# A nanobody against the helices and sheet of a DUF4440 protein

The surface this nanobody covers on its target, a DUF4440 domain-containing protein, spans helices, neighboring strands and the loops beside them. It mixes small hydrophobic side chains with polar and charged ones.

Target sequence: MNPYLQEVIDLHEQIEALFRSGEAQVEGMVERFHPDFSMITPSGVEVGLQDVAVLFAQRAGSQPGLSIELTELQALAQWPDGALIRYRETHRRPGQDATTRISTALFSLQGDQVLWRHLHETWAA

Starting nanobody: QVQLVESGGGLVQPGGSLRLSCAASGFSLGDFLMTWVRQAPGKGPEWIAVISNRGIIYRTDSTKGRFTISRDNAKNTLYLQMTSLKPEDTALYYCAKTRIDDDDNPLSYRGPGTQVTVSS

Computed backbone of the complex, before any changes:
Amino acid sequence: MNPYLQEVIDLHEQIEALFRSGEAQVEGMVERFHPDFSMITPSGVEVGLQDVAVLFAQRAGSQPGLSIELTELQALAQWPDGALIRYRETHRRPGQDATTRISTALFSLQGDQVLWRHLHETWAA
Amino acid sequence: QVQLVESGGGLVQPGGSLRLSCAASGFSLGDFLMTWVRQAPGKGPEWIAVISNRGIIYRTDSTKGRFTISRDNAKNTLYLQMTSLKPEDTALYYCAKTRIDDDDNPLSYRGPGTQVTVSS
């Protein structure tokens, strides 16, 4: 099993639970990220780990009925202590149109821990 | 009109305690995610504690266990209880009304801040 693909799946299971019902630990989720983590949002804004923690706190329990589907997970490159993963992420909520983003994620490995290092997202057409 | 006014800062010795207050007007702070942010001279802003409108709290690792965020919705006031203060905690502290939009971008409205200085 590719541990980087598994980490993409595992984090999004926690995000789904957190946003749907608040049944996840924000602190434990933040620990999955490299301290120097950065993200490009779909509108081209660069944000850091503190902004991700704020996002998790704000959205906890805010999206009842949310389901998140991951498709087209693939490793674009992998080396001994990191990987570049691409995937599609579709959010579905009752009474709303589905939204899909395409994400490219850079990972680093520290010991046995896979850490999110950088994320670049765009809205899918 | 929306206003946030911080108070409670000052000069304190290492190991001391302070309680910061943020009085809000023009909106009900319990309806929004509220943050405490600090900015030391020559550095970028660092958020240090968050409380969501649903009561979810997150604190940054650097102040975890020493700083506690809370609010009193009846007084429309946000608090930061600071203990075991260190010289590296010296900064301008301000509260902010924060929202993450649908593109995951942070949008914040902040107060002018209150200075905390930790030195002997």

Every structure and outcome here reflects a computed view of the interface, and none is a laboratory measurement. Residues are numbered sequentially along each chain, not by an antibody scheme. Each step mutates the template, meaning the best design so far.

At the start, the binder's CDR1 and CDR2 loops and part of its framework lie along the helices, while CDR3 reaches across to the strands.

## CDR3 and its neighbors

Step 1 puts tyrosine in place of the binder's Ser108, which is predicted to favor binding. Serine has no lasting contact, whereas tyrosine hydrogen-bonds to target Asp51, probably because its hydroxyl reaches farther. Binder Asn105 also settles against target Thr41, while binder Trp47 loses a backbone hydrogen bond to target Gln50. Tyr108 joins the template.

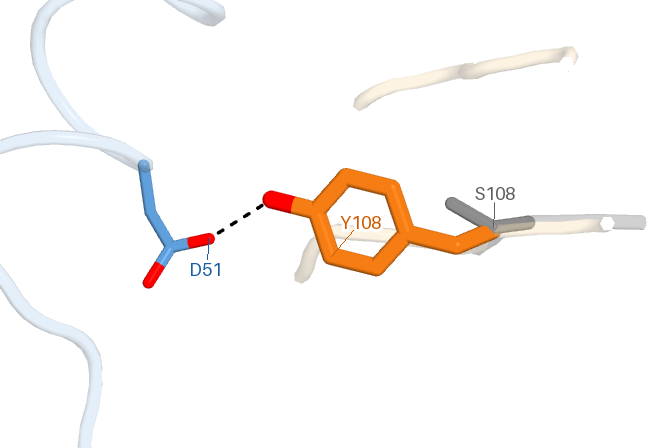
Tyrosine (orange) in place of Ser108 (gray), with target Asp51 (blue). In every panel, a dashed line is a polar contact in that particular model; the discussion ignores those that don't recur across predictions.

Step 2 puts tyrosine in place of Arg99 and tryptophan in place of Pro106, and predicted affinity worsens greatly. Either residue at 99 only grazes target Gln58. Tryptophan keeps proline's contacts with target Val47 and Asp51 and adds Leu55. However, binder Asp104 leaves that leucine, and binder Asp103 loses target Ser43 and Trp123. The bulky ring may displace the loop, though the two mutations are not separated here.

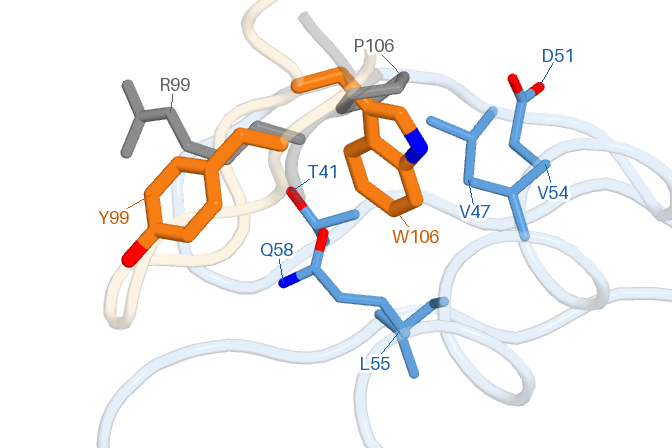
Tryptophan in place of Pro106 and tyrosine in place of Arg99, with target Val47, Asp51, Leu55 and Gln58.

In step 3, with leucine in place of Pro106, the binder is expected to bind far worse. Leucine trades target Val47 for Val54, and binder Ile100 loses its backbone hydrogen bond to target Gln58. Proline's ring restricts the backbone, so it plausibly holds CDR3 in shape.

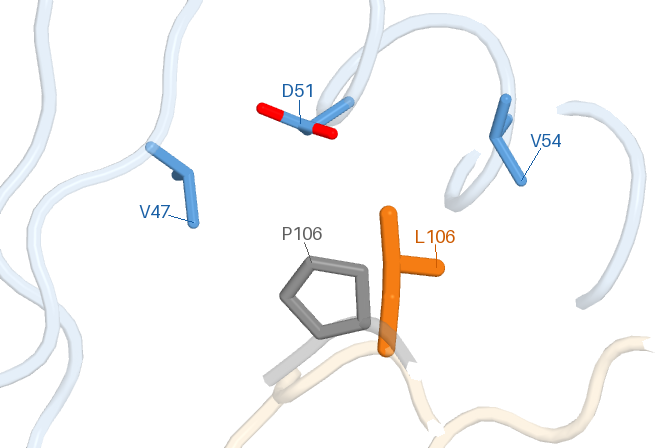
Leucine in place of Pro106, with target Val47, Asp51 and Val54.

In the step 4 variant, with serine in place of Arg54 and isoleucine in place of Asn105, the modelled interaction is much weaker. Serine gives up arginine's contact with target Ser62. Isoleucine still touches target Val45 but cannot reproduce asparagine's hydrogen bonds to Thr41 and Ser43, and binder Asp103 loses its bond to target Trp123. Losing these polar links is a likely cost, but either mutation could be responsible.

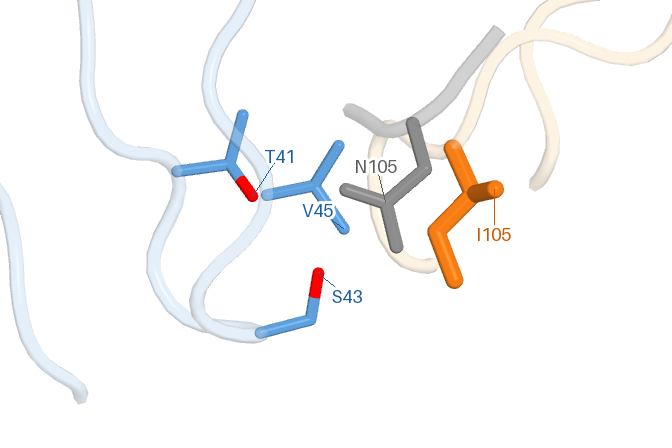
Isoleucine in place of Asn105, with target Thr41, Ser43 and Val45.

Step 5, leucine in place of Ile100, is expected to weaken the complex. Leucine keeps target Leu55 and Gln58 and reaches Arg59, but loses Val54 and the backbone hydrogen bond to Gln58. The side chains are isomers, which suggests that shape matters: isoleucine branches right beside the backbone, leucine one carbon farther out.

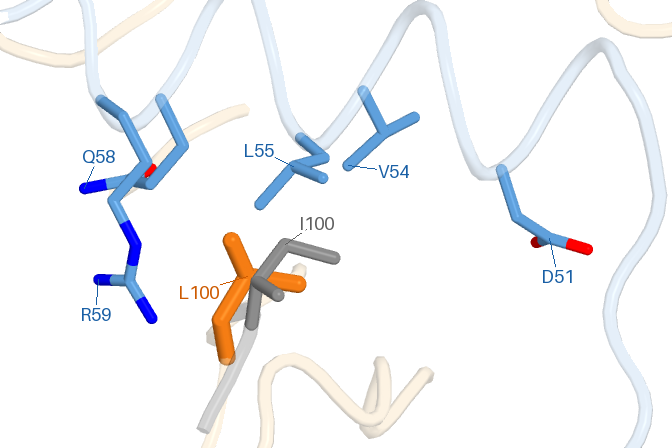
Leucine in place of Ile100, with target Val54, Leu55, Gln58 and Arg59.

Step 6 puts phenylalanine in place of Pro106 and threonine in place of Tyr108, and predicted binding goes down. Phenylalanine adds a contact with target Val54, but threonine lacks tyrosine's hydrogen bond to target Asp51, and binder Asn105 loses its bond to target Thr41. New bonds from binder Trp47 and Thr60 to target Asp51 and Gln50, respectively, apparently fail to compensate.

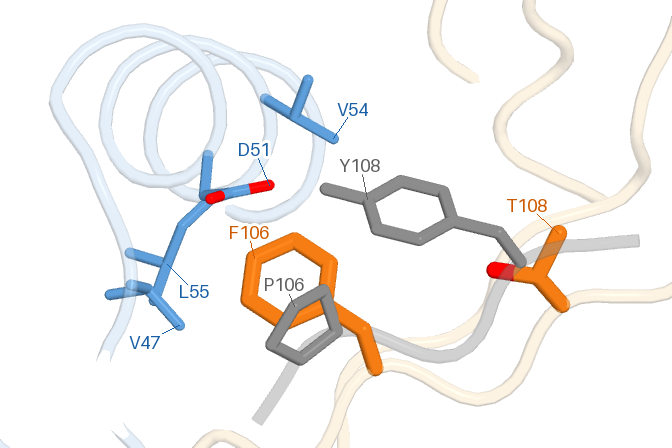
Phenylalanine in place of Pro106 and threonine in place of Tyr108, with target Val47, Asp51, Val54 and Leu55.

## Along the helix at target Ala57

Step 7 puts isoleucine in place of both Leu33 and Asn53, which is predicted to disfavor binding. Position 33 keeps target Val54 and Gln58 but loses Ala57, and position 53 no longer brushes Gln58. Binder Arg54 and Ile56 also come away from target Ser62 and Ala60, hinting that CDR2 sits differently. The template still carries only the Tyr108 mutation.

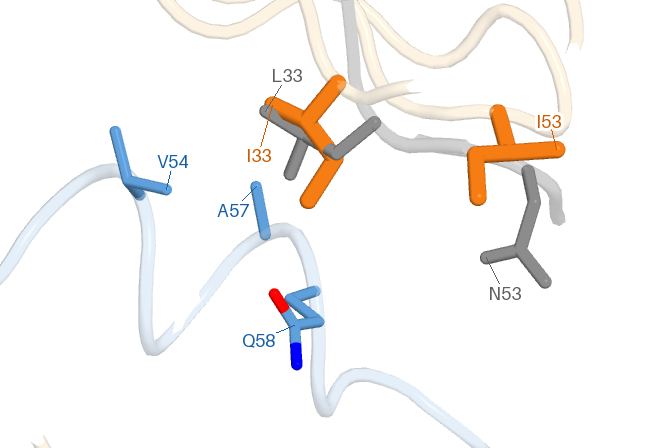
Isoleucine in place of both Leu33 and Asn53, with target Val54, Ala57 and Gln58.

Step 8 puts valine in place of both Ile56 and Ile100, and computed affinity improves. Both valines inherit the old contacts: Val56 with target Ala57 and Ala60, and Val100 with target Val54, Leu55 and Gln58, backbone hydrogen bond included. Binder Trp47 regains its backbone bond to target Gln50. Valine keeps isoleucine's branching with less bulk, which may ease the fit, though neither mutation can be credited alone. Both enter the template.

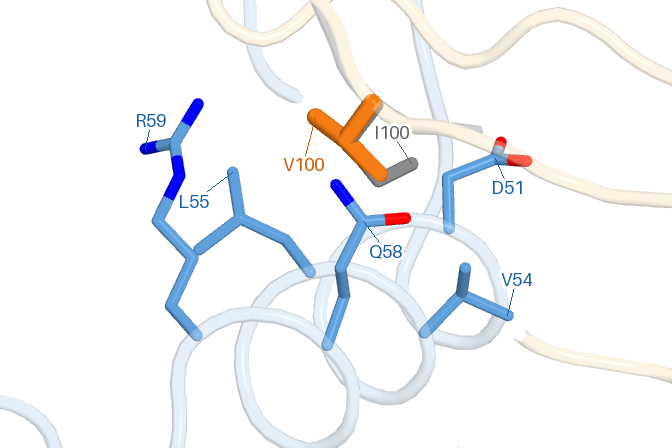
Valine in place of Ile100, with target Val54, Leu55 and Gln58.

## In and around the acidic stretch of CDR3

In step 9, with phenylalanine in place of the binder's Arg59 and serine in place of Asp104, the nanobody is predicted to bind worse. Position 59 loses only a glancing contact with target Glu27. Aspartate forms salt bridges with target Arg59 and Arg101, whereas serine offers just a hydrogen bond to Arg101. The missing charge may matter, although this pair cannot establish it.

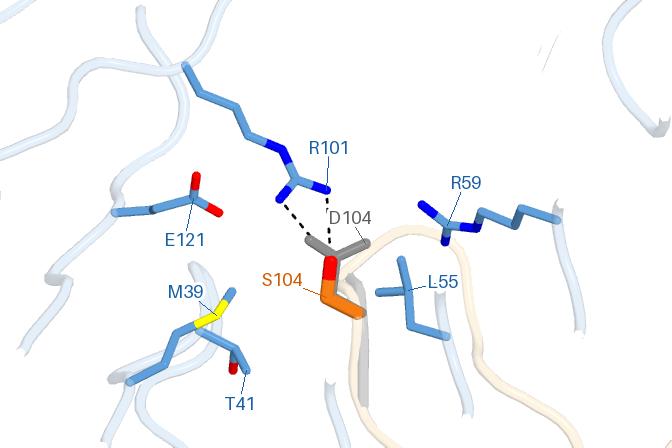
Serine in place of Asp104, with target Leu55, Arg59, Arg101 and Glu121.

In the step 10 variant, with glutamate in place of Asp101 and leucine in place of Asp103, the predicted interaction is greatly weakened. In the template, Asp101 makes a backbone hydrogen bond to target Arg59, while Asp103 rests against target Ser43 and bonds to Trp123. The variant cannot be placed reliably on the target, so there are no new contacts to explain the result.

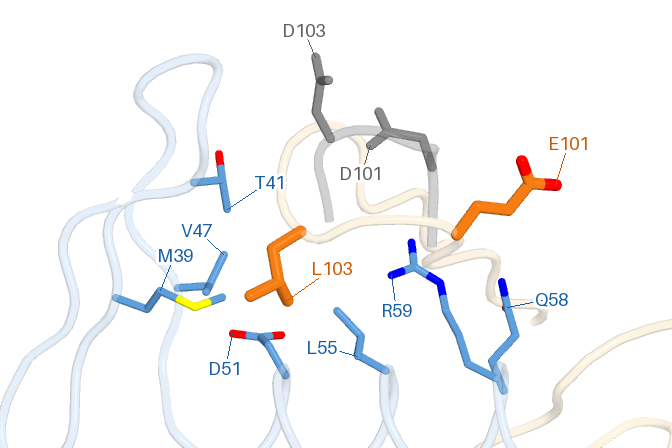
Glutamate in place of Asp101 and leucine in place of Asp103, overlaid on the template's pose, with target Thr41, Leu55, Gln58 and Arg59.

Step 11, threonine in place of Leu107, is expected to strengthen the complex. Neither residue touches the target consistently. Binder Asp104 gains contact with target Thr41 and binder Val100 loses target Val54, but these shifts do not clearly explain the gain. Thr107 joins the template.

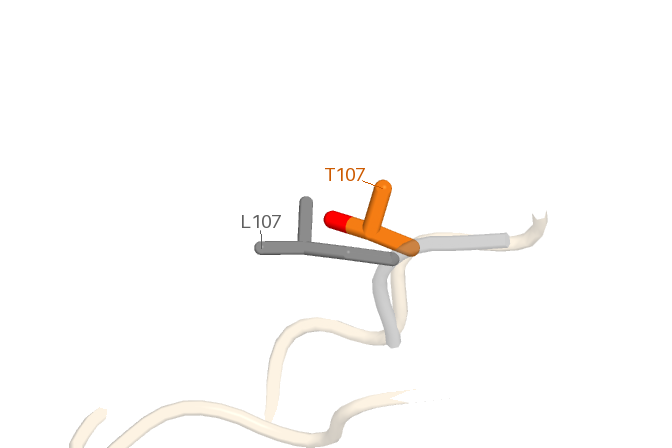
Threonine in place of Leu107, with no target residue near enough to be drawn.

Step 12 puts glutamine in place of Asp104, and modelled binding goes down. Glutamine hydrogen-bonds to target Arg101 and Glu121 and removes the meeting of like charges at Glu121, but it forfeits the salt bridges. Attraction to the target's arginines seems to outweigh repulsion from its glutamate.

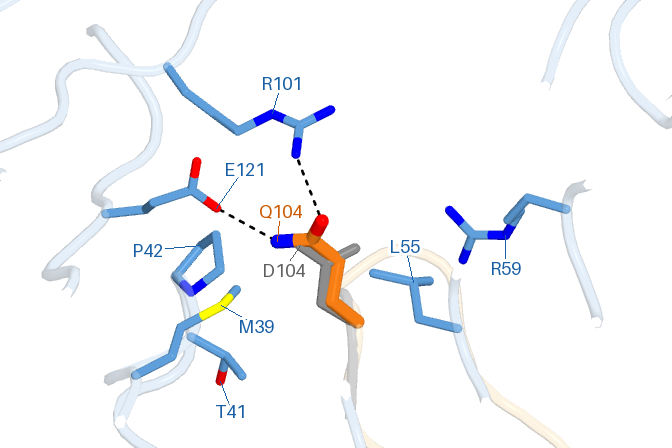
Glutamine in place of Asp104, with target Leu55, Arg59, Arg101 and Glu121.

## Across the helices and strands

Step 13 puts phenylalanine in place of Pro106, this time alone, which is predicted to strongly disfavor binding. The ring adds target Val54 and Leu55 to proline's contacts. Yet binder Asp104 loses target Leu55, and binder Asn105 loses target Val45 and its hydrogen bond to Thr41. As with tryptophan, extra contact at one position appears to come at its neighbors' expense.

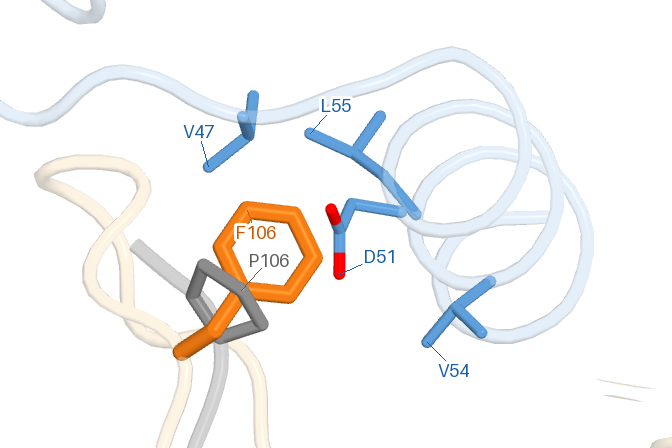
Phenylalanine in place of Pro106, with target Val47, Asp51, Val54 and Leu55.

Step 14 puts phenylalanine in place of Leu33 and tyrosine in place of the binder's Arg59, and predicted affinity worsens sharply. In the template, Leu33 nestles against target Val54, Ala57 and Gln58, and binder Arg59 makes a backbone hydrogen bond to target Glu27. No trustworthy arrangement emerges for the variant, so crowding by the rings remains a guess.

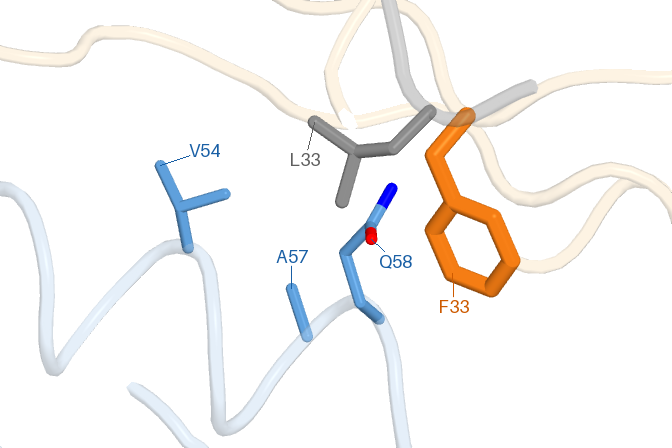
Phenylalanine in place of Leu33, with target Val54, Ala57 and Gln58.

In step 15, with threonine in place of Asp104, the binder is expected to bind far worse. Threonine touches only target Thr41, losing Leu55 and the salt bridges to Arg59 and Arg101. Together with serine and glutamine, it points to a need for negative charge here.

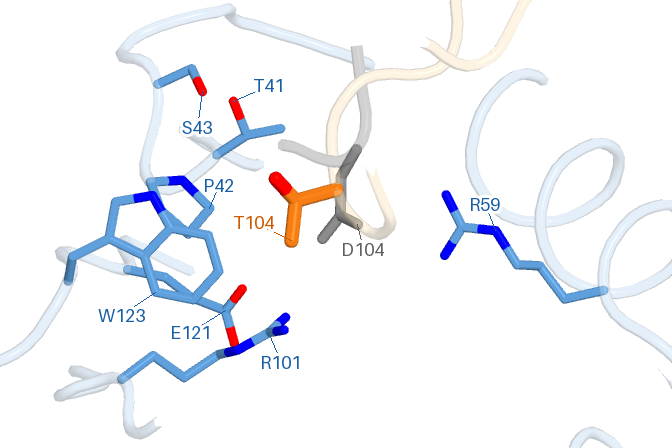
Threonine in place of Asp104, with target Thr41, Arg59, Arg101 and Glu121.

## The whole interface

The best design is the template from step 11, carrying Val56, Val100, Thr107 and Tyr108. It is predicted to bind far better than the start, through a confidently modelled interface.

Final nanobody: QVQLVESGGGLVQPGGSLRLSCAASGFSLGDFLMTWVRQAPGKGPEWIAVISNRGVIYRTDSTKGRFTISRDNAKNTLYLQMTSLKPEDTALYYCAKTRVDDDDNPTYYRGPGTQVTVSS

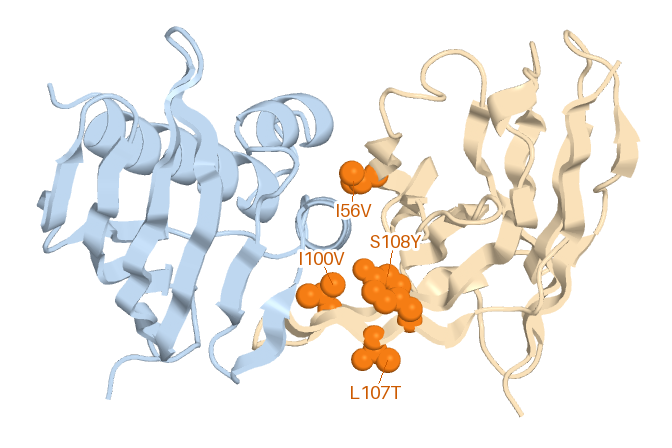
The final complex, with the target pale blue, the binder pale orange and the side chains that differ from the start as orange spheres.

Along the target's helices, the predictions favor modest hydrophobic side chains on the binder: leucine at 33 and valines at 56 and 100. Binder Trp47, Tyr58 and Lys64 also make contacts there, but are never varied.

In CDR3, they favor aspartate at 104 to pair with target Arg59 and Arg101, proline at 106 against target Val47, and tyrosine at 108 to reach target Asp51. Hydrogen-bonding side chains at 103 and 105 appear worth keeping, on the evidence of paired mutations, and threonine is preferred to leucine at 107. The predictions argue against neutralizing Asp104, replacing Pro106 with a larger hydrophobic residue or putting leucine at 100, even when the substitute makes new contacts.